The starting design is a 126-residue nanobody that sits against a saposin B-type domain-containing protein from Diabrotica, holding it with the CDR1 and CDR3 loops. All structures and effects on binding here are computed, reflecting how a structure prediction model rates the interface, and none is measured.

Target: MGLTVFAKRTTEPEPTDEPEPEPEFDCDNCIIFTTVFKDLVEDGIPLDEIERKADTLCAVLPDYSIEYCEHNLLPKVDIIYDQLQDHTPEEVCENLELC

Starting design: EVQLVESGGGLVQPGGSLRLSCAASGFKSVVKYMSWVRQAPGKGLEWIGRIYSNGNPLYNPSLKSLVTISRDNSKNTLYLQMNSLRAEDTATYYCARDLGGYYDGDTIYILAFFYWGQGTTVTVSS

Modelled complex:
Amino acid sequence: MGLTVFAKRTTEPEPTDEPEPEPEFDCDNCIIFTTVFKDLVEDGIPLDEIERKADTLCAVLPDYSIEYCEHNLLPKVDIIYDQLQDHTPEEVCENLELC
Amino acid sequence: EVQLVESGGGLVQPGGSLRLSCAASGFKSVVKYMSWVRQAPGKGLEWIGRIYSNGNPLYNPSLKSLVTISRDNSKNTLYLQMNSLRAEDTATYYCARDLGGYYDGDTIYILAFFYWGQGTTVTVSS
């Protein structure tokens, strides 16, 4: 049960006549992700366990940012883990060029 | 190896009280965020509340008057006190390592749980 996500979402509205701009994955989203990640590192959870359940880390983000997280951050979990040993979430996100 | 083990479930009569425990082991330090969640037979999961490492709880507003969450950091143990139990409180109760997702006071948008216990079953019946 380590990957169970418990979420509640509103019903999506019908599409409008105008295209809506897609929100971009930004510095704030990166900081949310890396802060959650740093809490797990501080709990002493080893890298191999975090890698095994890494999709749970993206589940904390808003829906529009999950796909970016899964394709761009999850492949770098080992790098982020190493940086979080000595760096703040903000510093890691600067190193990732997202802040 | 990380383990979350719930205990204290059983059969209780309506109006009774019960205290559940969750022993957390395998963590390097005091667990930062923990939650209680329950699932009644044939129903979905219902979040009961979260507790932070400093002992401050955050409750599902629907259940706030019915439950008390506490923790003993020296034992890395989480507690759920339930009073005035009713048949609708019959469920399997789980503790979980909570990632601290979004909650805006009205709606639980996202809760992500990294670890789950196996659960302890509470039956409220005459």

Numbering runs sequentially along each chain, with no antibody scheme. In CDR3, Leu99 and Phe114 lie on a largely hydrophobic helical surface, with Tyr115 alongside, while Tyr102 reaches target Ile32 and Arg97 forms a salt bridge with target Asp43. In CDR1, Lys28 shares a backbone hydrogen bond with that aspartate, and Ser29 and Lys32 engage target Glu42. Each candidate alters the working design, the best nanobody so far.

The first candidate combines p.Ser29Arg, p.Ile108Phe and p.Phe114Asn. Ser29 hydrogen-bonds to the backbone of target Glu42, Ile108 in CDR3 has no stable partner, and Phe114 covers target Leu40, Ile45, Ile50, Lys53 and Thr56. Owing to these changes, the predicted complex weakens, and none is kept. The nanobody can no longer be placed reliably. Polar asparagine on a greasy patch is a plausible cause, though it is not tested alone.

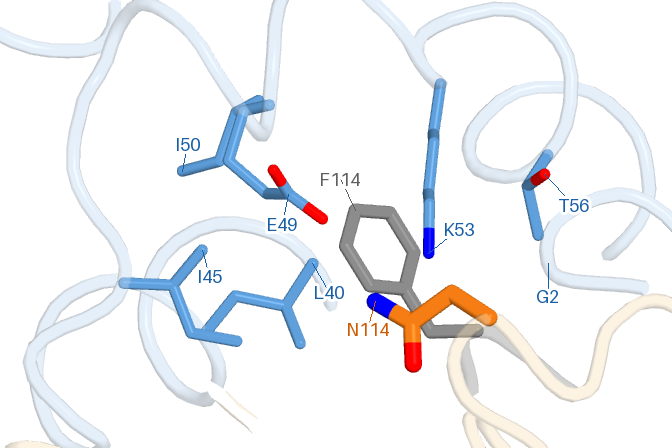
The p.Phe114Asn change laid onto the earlier pose, old side chain gray and new orange, with target residues including Leu40, Ile45 and Lys53 in blue. Here and below, any dashes link polar atoms that lie close in one sampled model; the text goes by what most predictions agree on, which may be fewer bonds.

The change p.Asp106Ser removes a CDR3 charge that makes no lasting target contact. Judged against the working design, it leaves predicted binding about the same and is not kept. Serine finds no partner either, suggesting that this side chain contributes little.

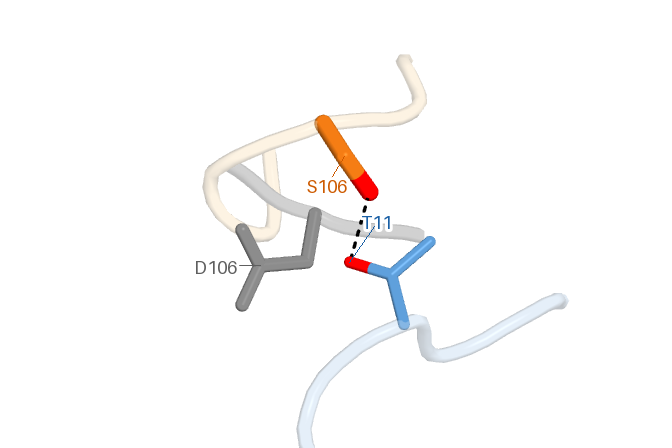
The p.Asp106Ser change with target Thr11.

In CDR2, p.Tyr52Asn, p.Asn56Asp and p.Pro57Thr replace residues with no stable hold on the target. The trio is worth a look, because it greatly improves predicted binding, and all three are carried forward. The new residues also stay clear of the target. Elsewhere, binder Phe113 meets target Thr4 and binder Trp116 hydrogen-bonds to the backbone of target Gly2, while binder Tyr115 leaves target Lys53. The benefit seems indirect, perhaps through loop shape, and no single change can be credited.

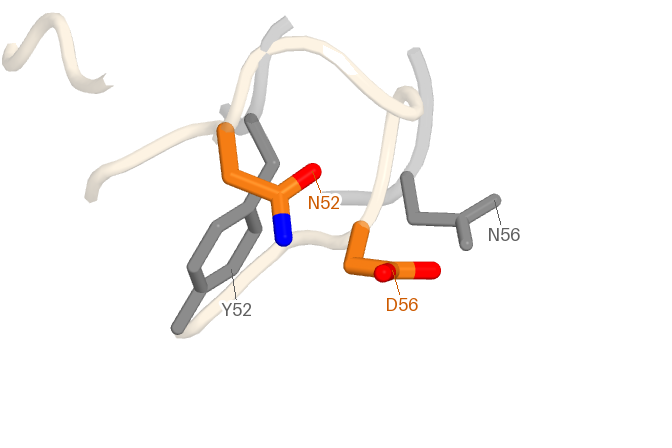
The p.Tyr52Asn and p.Asn56Asp changes, with no target residue near enough to draw.

With p.Ser29Glu, an acid replaces the serine bonded to the backbone of target Glu42. The model says this weakens the interface, so serine stays. Glutamate only grazes target Glu42 and Asp43, and contacts from binder Lys28, Tyr94 and Trp116 drop away. Repulsion between like charges is a likely reason.

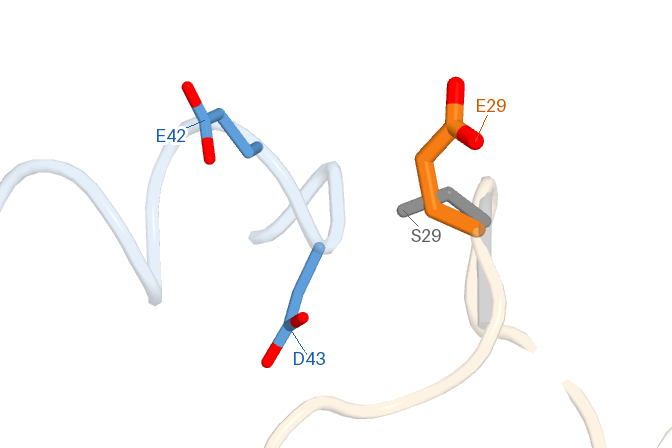
The p.Ser29Glu change beside target Glu42 and Asp43.

Next come p.Tyr109Leu and p.Leu111Trp in CDR3. Tyr109 brushes target Phe6 and Ala7, while Leu111 rests on Phe6 and pairs with its backbone. With both changes, the modelled complex weakens, and they are dropped. Leu109 has no stable contact, Trp111 just reaches target Val5, and other contacts with the target's N-terminal tail disappear. Tryptophan may be too bulky here, although either change could be responsible.

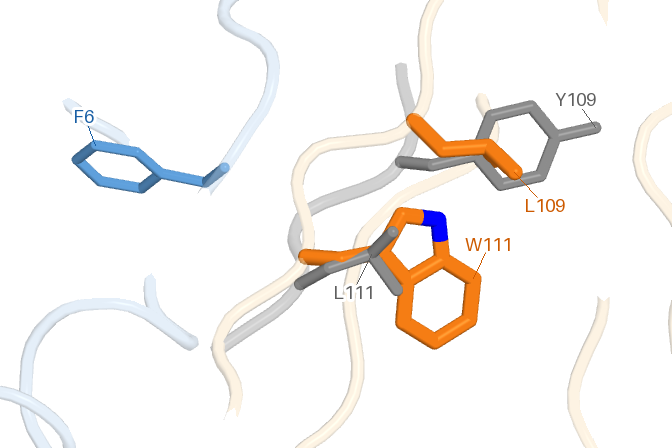
The p.Leu111Trp and p.Tyr109Leu changes with target Phe6.

The change p.Thr107Gly removes a CDR3 side chain that skims target Lys8 and Thr10. Compared with the working design, it confers much poorer predicted binding and is set aside. Glycine holds nothing on the target, and binder Phe113 and Trp116 lose contacts with its tail. Glycine's backbone freedom may loosen the loop.

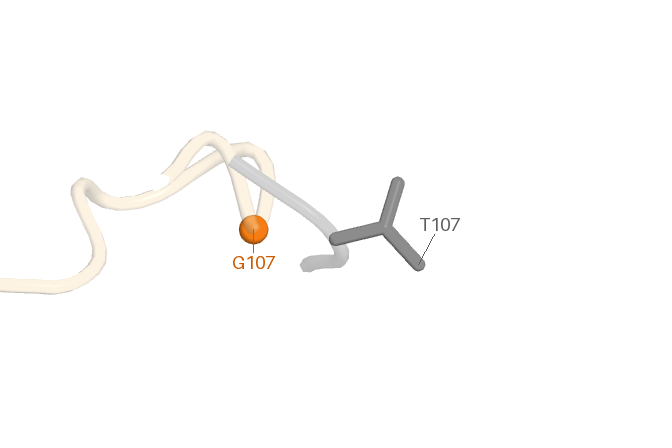
The p.Thr107Gly change, with the old binder laid onto the new pose and no target residue in drawing range.

In p.Phe114Met, a flexible chain replaces the ring lying on target Leu40, Ile45, Lys53 and Thr56, at a position that also makes a backbone hydrogen bond to Lys53. This deserves attention because it severely impairs predicted binding, so phenylalanine stays. No dependable pose emerges. Methionine is hydrophobic too, so the site probably needs the ring's broad, rigid shape.

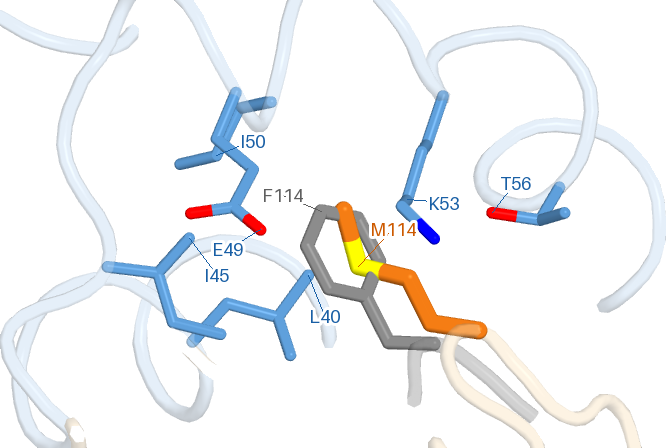
The p.Phe114Met change among target Leu40, Ile45, Lys53 and Thr56.

Another candidate pairs p.Tyr109Arg with p.Phe114Val, altering the light touch on target Phe6 and Ala7 and the ring on the helical patch. The model says the pair greatly weakens the interface, and neither is kept. The nanobody's placement becomes uncertain. Valine is probably too short to span the patch, though arginine may contribute.

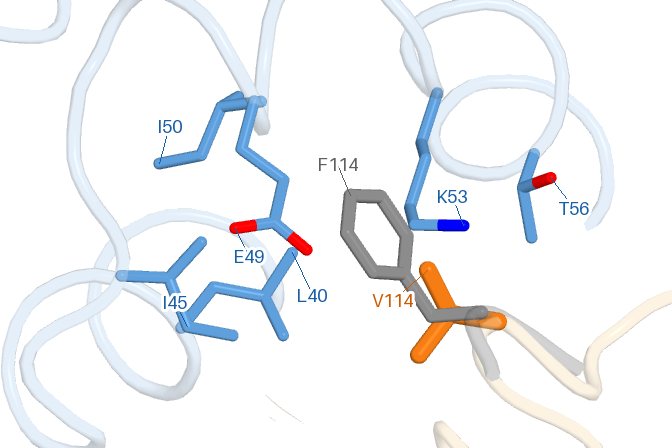
The p.Phe114Val change among target Leu40, Ile45, Lys53 and Thr56.

The change p.Lys32Leu takes the charge off a CDR1 residue that now lies against target Asp39. Owing to it, the predicted complex weakens sharply, and lysine is retained. Leucine still meets Asp39 and adds a backbone hydrogen bond to target Asp43, but several contacts with the target's tail vanish. This acidic stretch probably favors a positive neighbor.

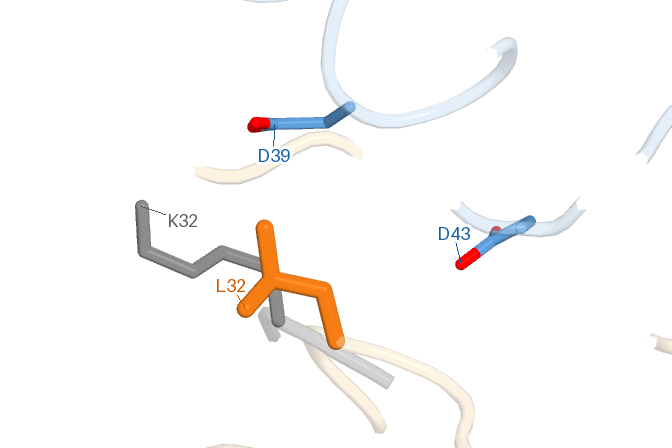
The p.Lys32Leu change with target Asp39 and Asp43.

Next door, p.Val31Pro replaces a valine in glancing contact with target Asp43. Judged against the working design, it confers improved predicted binding and is carried forward. Proline touches Asp43 just as lightly and may help by stiffening CDR1. Binder Phe113 and Trp116 lose contacts with target Thr4 and Gly2 here too, so such losses alone cannot explain the earlier setbacks.

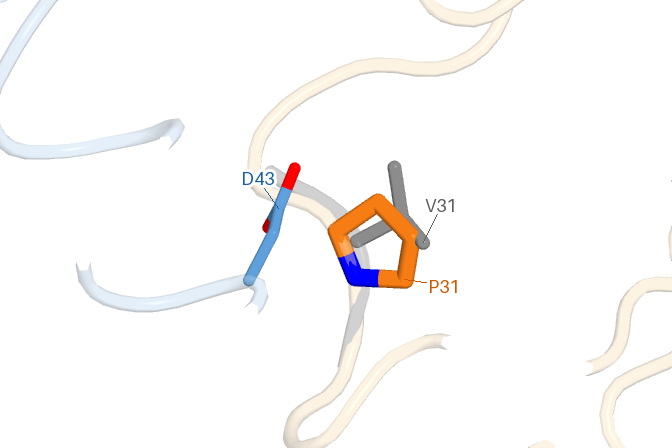
The p.Val31Pro change beside target Asp43.

Together, p.Ile108Gly and p.Leu111Ala trim two CDR3 side chains at target Phe6, which Ile108 grazes and Leu111 rests on. The pair is worth a look, because it improves predicted binding, and both join the working design. Gly108 has no lasting partner, Ala111 brushes target Thr4, and binder Ile110 leaves target Val60. These thinner contacts do not explain the gain, which could come from either change.

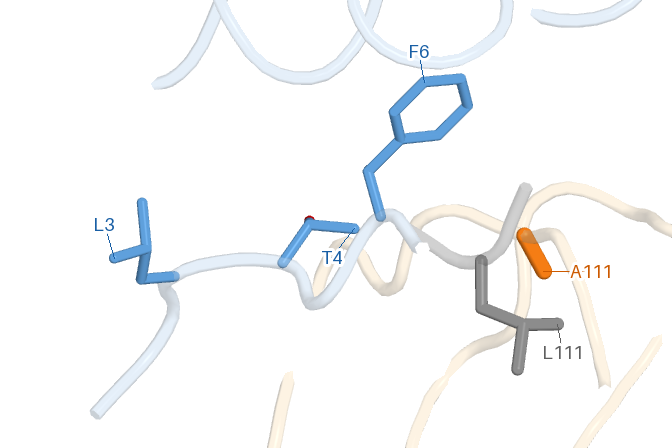
The p.Leu111Ala change with target Leu3, Thr4 and Phe6.

The changes p.Ala112Gly and p.Phe114Leu alter a CDR3 methyl group resting on target Ala59 and the ring spanning target Leu40, Ile45, Lys53 and Thr56. According to the model, they weaken the interface greatly, and both are dropped. No reliable arrangement is found. Leucine seems another poor substitute for the ring, though glycine may also unsettle the loop.

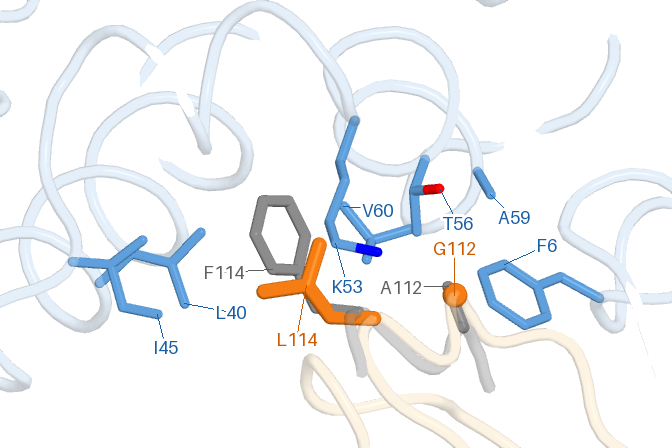
The p.Phe114Leu and p.Ala112Gly changes with target Leu40, Ile45, Thr56 and Ala59.

The change p.Ser29Glu returns on the updated working design, where serine still bonds to the backbone of target Glu42. Owing to it, the modelled complex weakens, so serine stays. Glutamate now lies against Glu42 without the hydrogen bond. No contacts are lost elsewhere, which supports local charge repulsion as the cause.

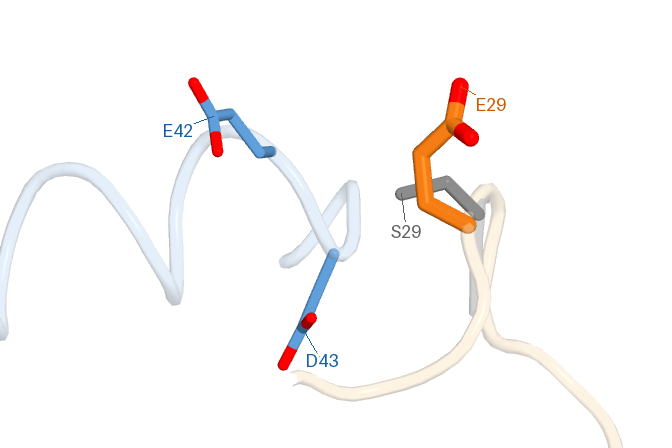
The p.Ser29Glu change with target Glu42 and Asp43.

One candidate spans all three loops with p.Pro31Ile, p.Thr57Pro and p.Thr107Gly. Pro31 skims target Asp43, and neither threonine has a stable target contact. Relative to the working design, the set confers far weaker predicted binding and is discarded. The new residues touch as little as the old, while binder Lys28 gains contact with target Asp43 and binder Lys32 forms a salt bridge with target Asp39. Loop shape is a plausible cause, since two adopted residues go and a previously costly glycine returns.

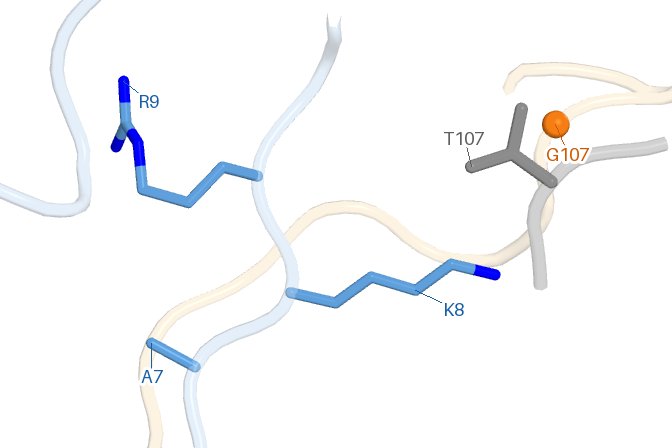
The p.Thr107Gly change with target Ala7, Lys8 and Arg9.

Next are p.Ala112Leu and p.Tyr115Leu. Ala112 sits on target Ala59, while Tyr115 lies against target Ile45 and Glu49 and hydrogen-bonds to the latter. The pair merits a look because it strongly impairs predicted binding, and it is not kept. Leu112 reaches target Val5, Ala59 and Val60, and binder Val2, Lys28 and Lys32 gain contacts, but Leu115 only grazes its neighbors. Losing tyrosine's ring and hydroxyl may outweigh those additions.

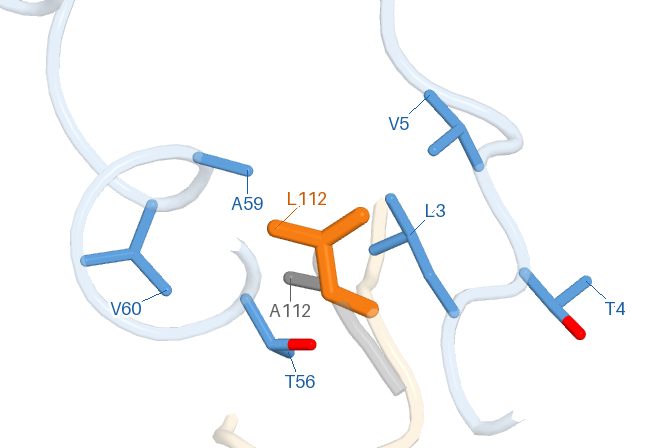
The p.Ala112Leu change with target Val5, Ala59 and Val60.

The change p.Leu99Lys puts a charge where leucine nestles among target Val36, Leu40, Thr56 and Val60. The model says this greatly weakens the interface, so leucine remains. The nanobody has no well-defined pose, probably because burying a charge among mostly nonpolar residues is costly.

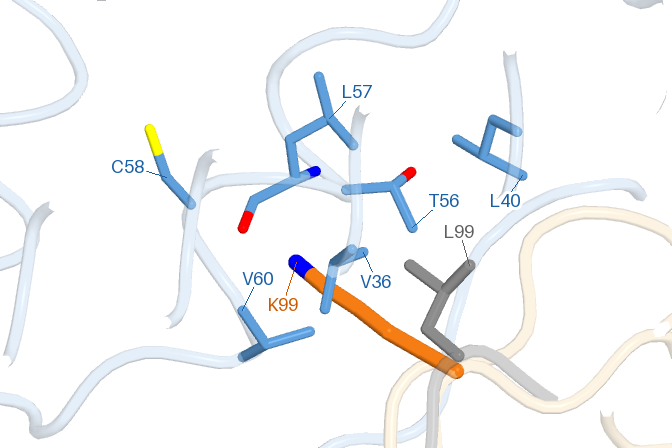
The p.Leu99Lys change laid onto the earlier pose, with target Val36, Leu40, Thr56 and Val60.

With p.Ala111Val and p.Ala112Val, branched side chains replace alanines that respectively brush target Thr4 and rest on target Ala59. As a result, the predicted complex weakens greatly, and the alanines stay. Val111 lies on target Ala7 and pairs with its backbone, while Val112 meets target Ala59 and Val60. The added contacts do not explain the decline, though adjacent branched residues might strain the loop.

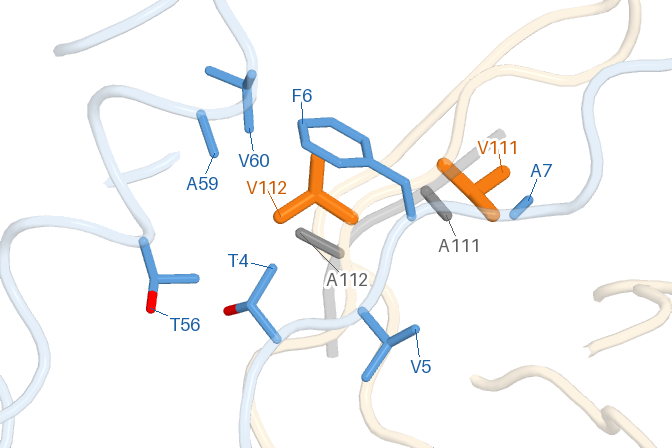
The p.Ala112Val and p.Ala111Val changes with target Thr4, Ala7, Ala59 and Val60.

Another candidate joins p.Ser29Lys, p.Thr107Glu and p.Ala112Thr. Ser29 bonds to target Glu42, Thr107 has no stable partner, and Ala112 meets target Ala59. Judged against the working design, the set confers about the same predicted binding and is not adopted. Lys29 skims target Glu42 and Asp43, Glu107 grazes target Lys8, and Thr112 takes over target Thr56 from binder Leu99. Binder Lys28 also gains contact with Asp43. Favorable charges may offset the lost hydrogen bond, but the effects cannot be separated.

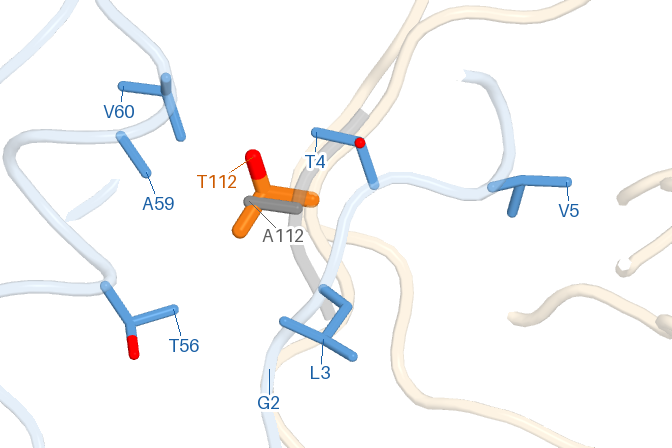
The p.Ala112Thr change with target Thr56, Ala59 and Val60.

The changes p.Phe114Leu and p.Tyr115Gln replace two neighboring aromatic residues in CDR3. Phe114 spans target Leu40, Ile45, Lys53 and Thr56, while Tyr115 rests on target Ile45 and Glu49 and hydrogen-bonds to that glutamate. The pair is worth examining, because it sharply impairs predicted binding, and neither change is kept. The nanobody's position is too uncertain to assign new contacts. The smaller side chains probably leave the hydrophobic patch poorly covered, as suspected for the other replacements of Phe114, though either change could contribute.

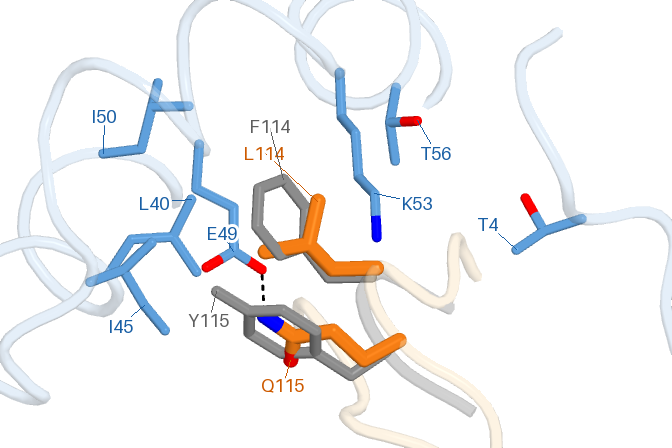
The p.Phe114Leu and p.Tyr115Gln changes with target Leu40, Ile45, Glu49, Lys53 and Thr56.

The best design overall carries p.Val31Pro, p.Tyr52Asn, p.Asn56Asp, p.Pro57Thr, p.Ile108Gly and p.Leu111Ala. Its predicted binding is far better than the starting design's, with moderate confidence in the modelled interface.

Final design: EVQLVESGGGLVQPGGSLRLSCAASGFKSVPKYMSWVRQAPGKGLEWIGRINSNGDTLYNPSLKSLVTISRDNSKNTLYLQMNSLRAEDTATYYCARDLGGYYDGDTGYIAAFFYWGQGTTVTVSS

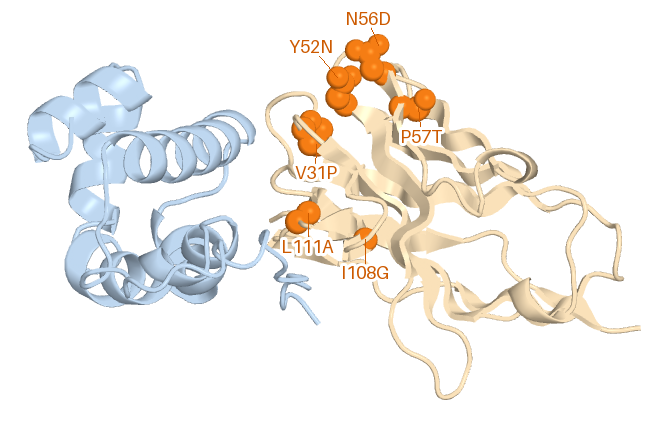
The whole final complex, target pale blue and binder pale orange, with side chains that differ from the start as orange spheres.

The predictions favor a binder that covers the target's hydrophobic helical face with leucine at 99 and phenylalanine at 114, probably helped by a tyrosine at 115 that hydrogen-bonds to target Glu49. Along the target's acidic stretch from Asp39 to Asp43, they favor positive or small polar binder residues, namely Lys32, Ser29 and the unvaried Arg97, beside the backbone bond from Lys28. The gains come from positions with little direct contact in the best design: proline at 31, the CDR2 trio as a set, and small residues at 108 and 111 as a pair. The predictions argue against lysine at binder position 99, an acid at 29, loss of the charge at 32, glycine at 107 and any nonaromatic replacement tried at 114. They also give no reason to enlarge 111 or 112 merely to add contacts.